User: What is the target, and where does this nanobody sit on it?

Target sequence: MFEKLSESSGNVIGYKAVGKITGADYEKLEPEVEELVKQEGNIRMLLDLEFDSVTAKAMESDLAFGHKFHKNIDKLAIVGDRKWEEWMASMAEKLFAREAKHFHTADINAAWTWLRGN

Starting nanobody: EVQLVESGGGVVQPGRSLRLSCAASGFDYGYAVMHWVRQAPGKGLEWIGNIDFFGDTDYNPSLKSLVTISRDDSTNTLYLQMNSLRAEDTAIYYCARSGFGPRGDDYEFDSWGKGTLVTVSS

Here is the predicted structure of the unmutated complex.
């Protein structure tokens, strides 16, 4: 599931992905992101990827989510220490956001700073 | 419903090449990560390789020089090209769809085909 992070404010929103990530998790995420975009215009997002597993349906939903919101996400920070998070950041620059960057978990504060900068 | 149907198996002579196909339906194939896996008689499953949404491939290092995986998103078809076949390549060949497993750096296969038998014999 996705848990909203307390560091979220203004047009900057963060989520922590935990446990098994399913297609239903994206259905819950979508309305919240859509509402923020309506309120704030384009947004900046942090994903702290601490999940245990991701279903094939969730991967399909992730790409559909990116297609829907890619024009509305100016910056996307992918936080994690696994090879999969590096792969996600590379994919996100093609599909999900105007600009995407990977950060190791120890550098999460730098990720927040980057999202709020510039 | 998800369906994966392999074809192209049969009896081939050692040293020859063979191309297997996997017809996919019941899901958004363009977003899928697709794999080939085989099981030789009396052996466990052996991962051959995969291909992601961008067409990038990853292979079992022991098979990398012998195989090529490709996809045709216009026909929802996955391919396995095998070259220089040997008797030890005799197996049932499966295509599979995956997510990621419990540690996020291994594969969680949630859909499998019924397999196609390849027999390499003189």
């Amino acid at each position: 599931m996705f848990e909203k992070l307390s560091e979220s404010s203004g047009n900057v929103i963060g989520y922590k992905a935990v446990g098994k990530i399913t297609g239903a998790d994206y259905e819950k995420l979508e309305p919240e992101v859509e509402e923020l975009v309506k309120q704030e215009g384009n947004i900046r997002m942090l994903l702290d990827l601490e999940f245990d597993s991701v279903t094939a349906k969730a991967m399909e939903s992730d790409l559909a989510f990116g297609h829907k919101f890619h024009k509305n996400i100016d910056k996307l920070a992918i936080v994690g220490d696994r090879k999969w998070e590096e792969w996600m950041a590379s994919m996100a620059e093609k599909l999900f956001a105007r600009e995407a960057k990977h950060f190791h978990t120890a550098d999460i504060n730098a990720a927040w700073t980057w999202l709020r900068g510039n | 419903e998800v369906q994966l149907v392999e074809s192209g198996g049969g009896v081939v002579q050692p040293g020859r090449s063979l191309r297997l196909s996997c017809a996919a339906s019941g899901f958004d194939y363009g977003y899928a990560v697709m794999h080939w896996v085989r099981q030789a008689p009396g052996k466990g499953l052996e991962w051959i390789g995969n291909i992601d949404f961008f067409g990038d491939t990853d292979y079992n290092p022991s098979l990398k020089s012998l195989v090529t995986i490709s996809r045709d998103d216009s026909t929802n078809t996955l391919y396995l090209q095998m070259n220089s076949l040997r008797a030890e390549d005799t197996a049932i060949y499966y295509c599979a769809r995956s997510g990621f497993g419990p540690r996020g750096d291994d594969y969680e296969f949630d859909s499998w085909g019924k397999g196609t038998l390849v027999t390499v014999s003189s």

Model: The target is a STAS/SEC14 domain-containing protein. The site spans helical residues, including M59, E60, L63, W84 and W87, and loop residues, including K20, F51 to T55, R82 and K83. All structures and binding effects described here are predicted rather than measured.

User: What does D28N do in the nanobody's CDR1?

Model: Predicted affinity decreases, so the starting design stays. D28 lies against target E60 and makes a backbone hydrogen bond to it. Asparagine would remove the repulsion between the acids, but the mutant cannot be placed reliably, leaving the loss unexplained.

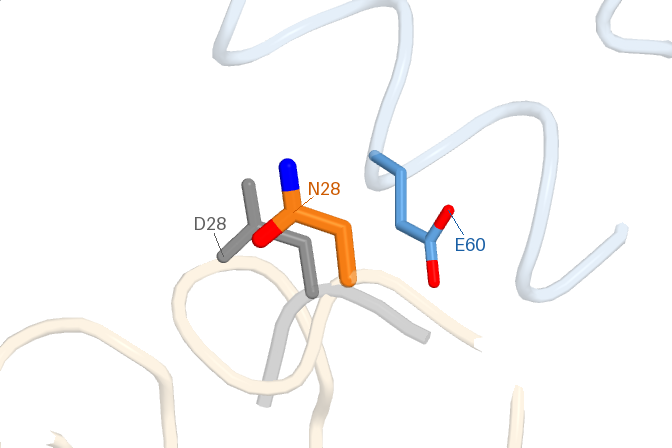
D28N beside target E60, with the old side chain gray, the new one orange and target residues blue. Each close-up shows one of several predicted models, with close polar atoms joined by dashes; the text follows the consensus of the predictions, so the two can differ.

User: And G101V, in CDR3?

Model: It is predicted to strengthen binding greatly, and this becomes the best design so far. Valine, like glycine, only grazes target D52 and S53, but the pose shifts. Binder Y31 leaves target E60 to meet M59 and hydrogen-bond to D62. Binder D28 gains target L63, while binder F53 loses target L63 and M91. Valine may restrict the loop to a favorable shape.

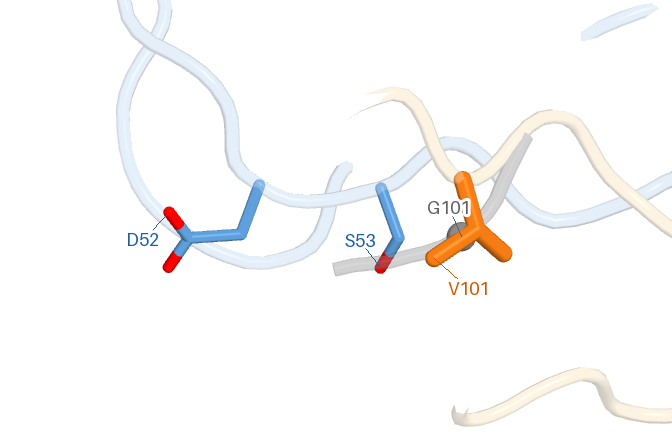
G101V with target D52 and S53.

User: With V101 kept, what about G99P?

Model: The mutant ranks far worse and is dropped. G99 in CDR3 brushes target V54, T55, A56 and M59, whereas proline leaves the pose uncertain. This spot may need glycine's small size or backbone freedom.

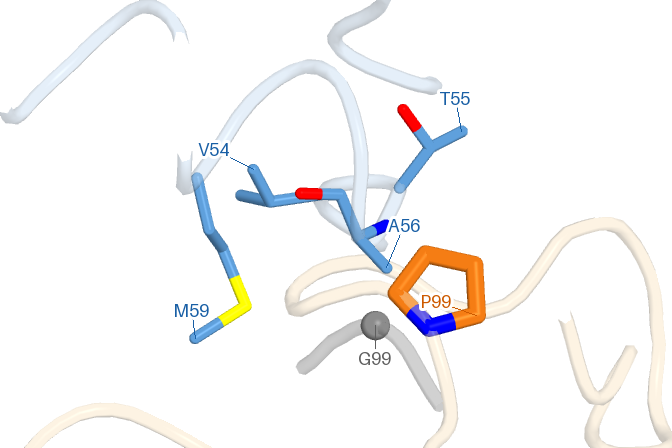
G99P laid onto the earlier design's pose, with target V54, T55, A56 and M59.

User: How does E108S fare?

Model: It is expected to reduce affinity sharply, so E108 stays. This CDR3 glutamate forms a salt bridge with target K20. Neutral serine cannot replace that pairing, which may be why no dependable pose emerges.

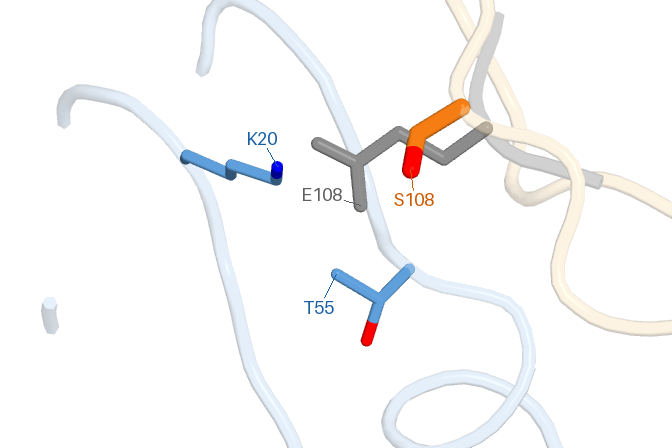
E108S with target K20 and T55.

User: What happens with F53K, in CDR2?

Model: It is predicted to destabilize the complex severely and is set aside. The F53 ring rests against target M59 and W87. The lysine mutant has no clear placement, and a charge probably suits those nonpolar neighbors poorly.

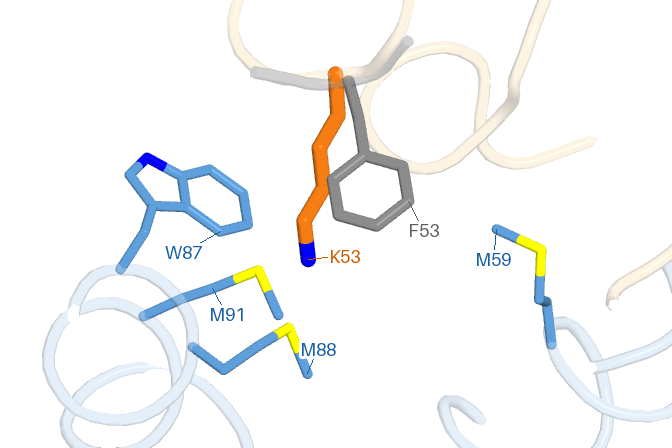
F53K laid onto the earlier design's pose, with target M59, W87, M88 and M91.

User: And F100I, in CDR3?

Model: It ranks worse and is not kept. F100 contacts target F51 and W84 and makes a backbone-to-backbone hydrogen bond with V54. Isoleucine retains that bond and W84, but trades F51 for packing against V54 and M59. Losing F51 may outweigh gains elsewhere, including a salt bridge from binder D52 to target K83.

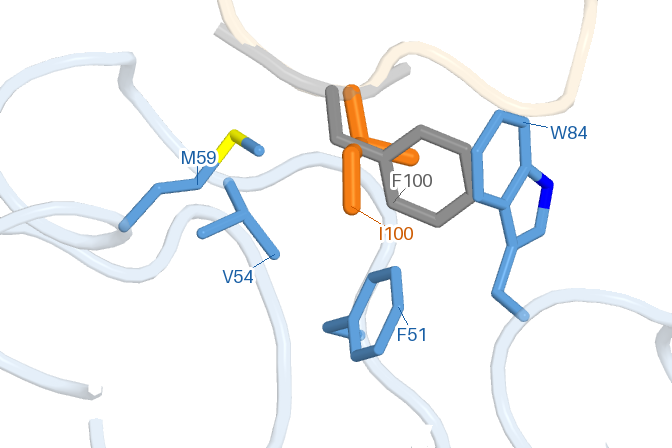
F100I with target F51, V54, M59 and W84.

User: What about R103S?

Model: Predicted affinity is essentially unchanged, and R103 stays. Serine removes a positive charge near target R82 but makes no lasting contact itself, and binder F53 loses target W87. These effects may cancel.

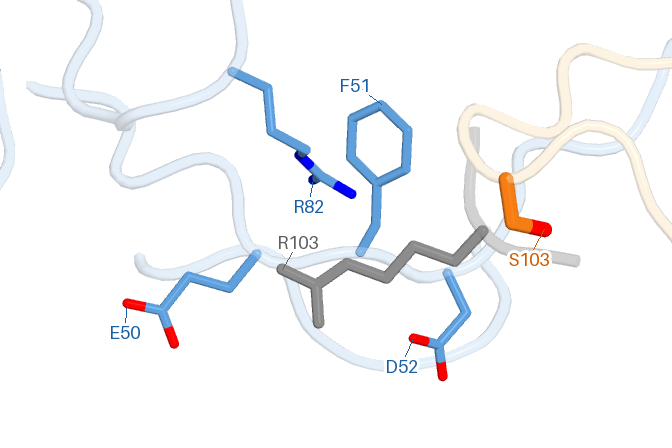
R103S with target E50, F51, D52 and R82.

User: How does F100L compare with the best design so far?

Model: It ranks far worse, so F100 remains. Leucine keeps the contacts with target F51 and W84 and the backbone bond to V54. Binder F54 gains target K83, and binder R103 is no longer near target R82. These contacts do not explain the drop.

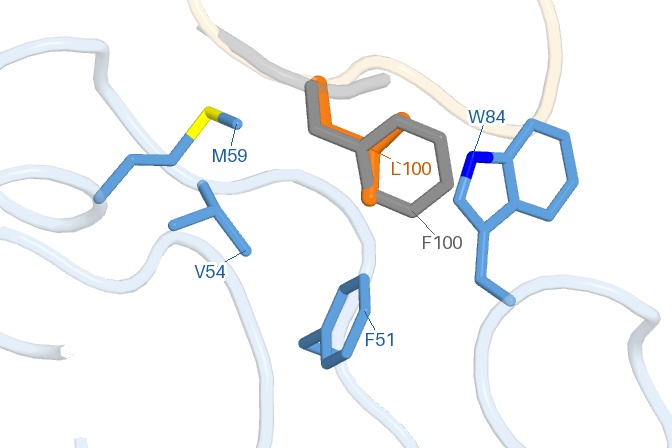
F100L with target F51, V54, M59 and W84.

User: What does R97S do?

Model: Predicted affinity decreases steeply, and arginine is retained. R97, at the base of CDR3, forms a salt bridge with target E60. With serine the pose is unresolved, suggesting that this pair helps anchor the nanobody.

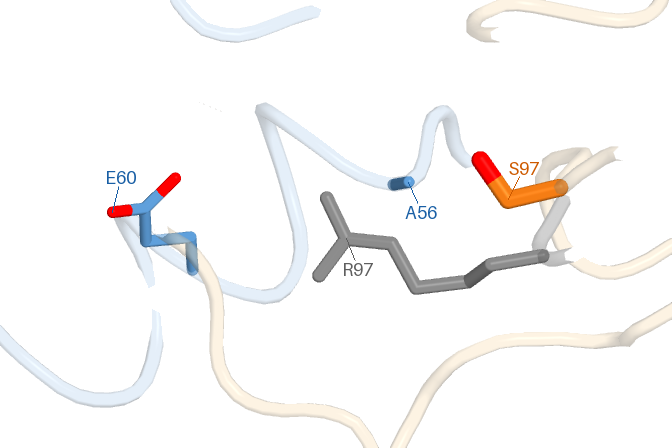
R97S with target A56 and E60.

User: And Y31M, in CDR1?

Model: This substitution is predicted to weaken binding greatly and is dropped. Y31 nestles among target M59, D62, L63, M88 and M91 and hydrogen-bonds to D62. Methionine keeps only L63, probably because it lacks both the broad ring and a hydrogen-bond donor.

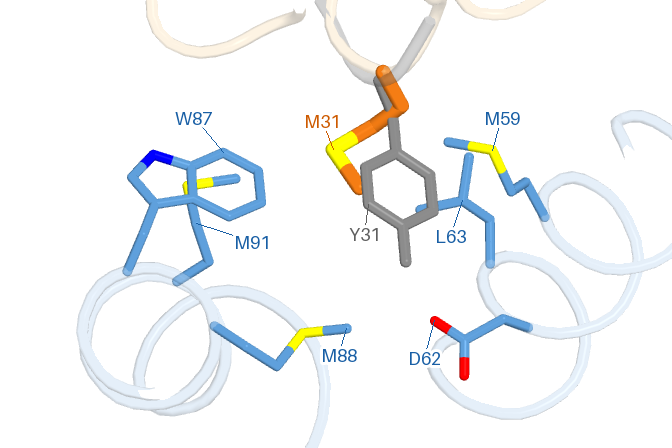
Y31M with target M59, D62, L63, W87, M88 and M91.

User: What about its neighbor, with A32M?

Model: It is expected to reduce affinity, so alanine stays. A32 only skims target M59, while methionine presses against A56, M59 and E60. Binder F53 also loses target W87, so the added bulk may disturb the surrounding fit.

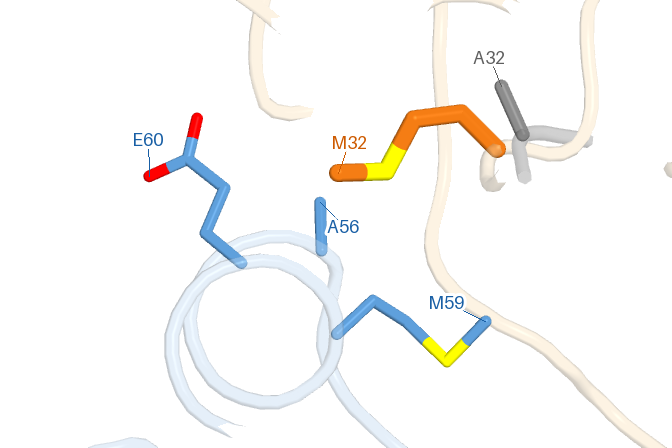
A32M with target A56, M59 and E60.

User: How does G99I fare?

Model: It ranks far worse, and glycine remains. The light contacts with target V54, T55, A56 and M59 give way to an uncertain pose. As with proline, crowding or lost flexibility could be responsible.

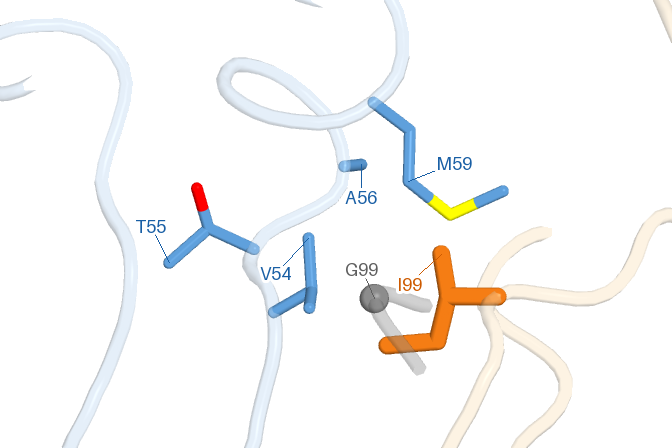
G99I with target V54, T55, A56 and M59.

User: And D110F, in CDR3?

Model: It is predicted to destabilize the complex greatly and is not adopted. D110 touches target A56 and sits near the like-charged E60. Phenylalanine would remove that repulsion, yet yields no trustworthy pose. The aspartate might support the loop's shape, though the contacts do not establish this.

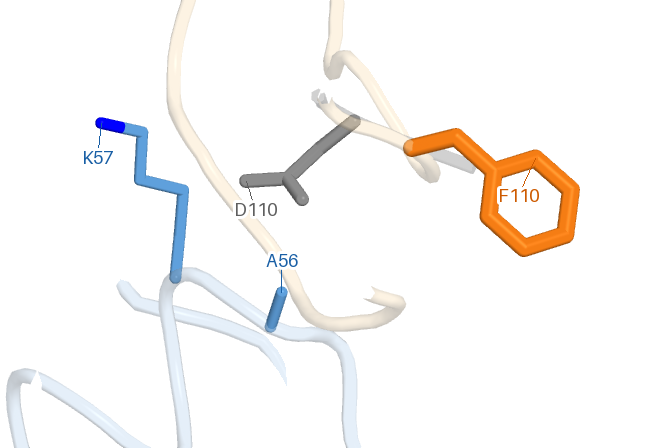
D110F laid onto the earlier design's pose, with target A56 and K57.

User: What happens with Y31W?

Model: The mutant ranks about level, so tyrosine stays. Tryptophan keeps target M59, M88 and M91, loses D62 and L63, and hydrogen-bonds to the M59 backbone instead. Binder F54 gains target M91, and binder D56 replaces F53 against target W87. Together with Y31M, this suggests the position suits an aromatic hydrogen-bond donor.

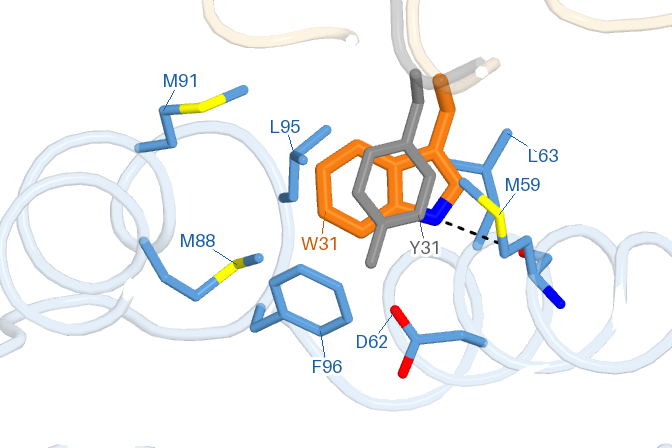
Y31W with target M59, D62, L63, M88, M91, L95 and F96.

User: What about F54I, in CDR2?

Model: Predicted affinity increases, and F54I joins G101V in the best design so far. Phenylalanine contacts target W84 and W87, and isoleucine keeps both while adding K83. The smaller, branched side chain may fit more comfortably beside the tryptophans.

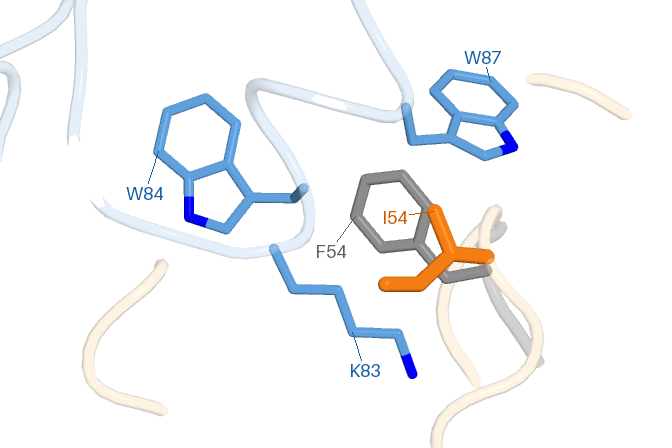
F54I with target K83, W84 and W87.

User: What does F100L do on that background?

Model: Here it is expected to enhance affinity, and it is kept. Leucine gives up target M59 but preserves F51, W84 and the backbone bond to V54. Binder D52 gains a hydrogen bond to target W84, binder F53 meets that same ring, and binder P102 reaches target R82, while binder Y31 loses target M88. Only F54I separates this mutant from the earlier F100L, so the two positions appear coupled, perhaps through target W84, which both touch.

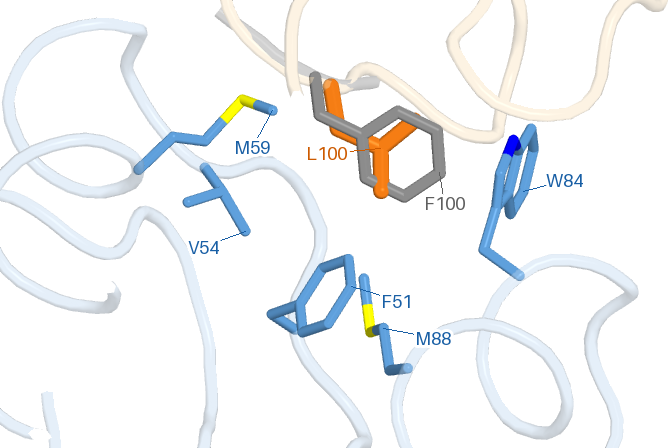
F100L with target F51, V54, M59, W84 and M88.

User: Which design ranks best overall?

Model: The one combining F54I, F100L and G101V. It ranks far better than the start, and its interface is predicted with confidence.

Its sequence: EVQLVESGGGVVQPGRSLRLSCAASGFDYGYAVMHWVRQAPGKGLEWIGNIDFIGDTDYNPSLKSLVTISRDDSTNTLYLQMNSLRAEDTAIYYCARSGLVPRGDDYEFDSWGKGTLVTVSS

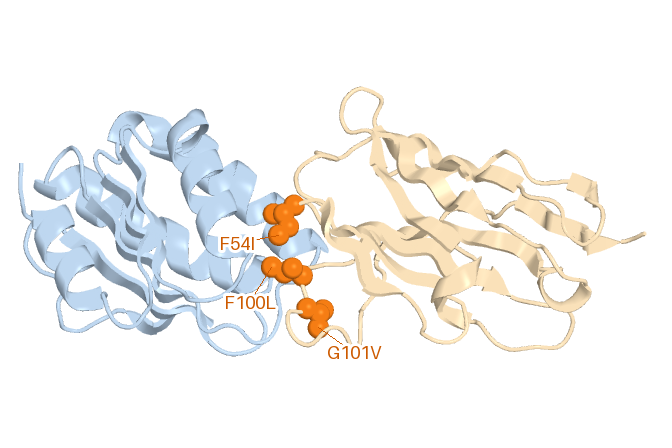
The whole final complex, with the target pale blue, the binder pale orange and side chains that differ from the start as orange spheres.

User: What does this target want from a binder?

Model: The predictions favor nonpolar packing supported by salt bridges. Binder position 31 suits an aromatic hydrogen-bond donor beside target M59. Hydrophobic binder residues F53, I54, L100 and P102 cover target F51, W84 and W87, and the backbone at binder position 100 pairs with target V54. Leucine there is favored with I54 but not with F54. Binder R97 and E108 supply opposite charges for target E60 and K20. Binder D52 and D56 also pair with target K83, though no substitution tests them.

Within the binder, the predictions also favor valine over glycine at 101, glycine at 99, a small residue at 32, and aspartate at 28 and 110. They disfavor lysine at 53, losing the ring at 31, and removing the charge at 97 or 108.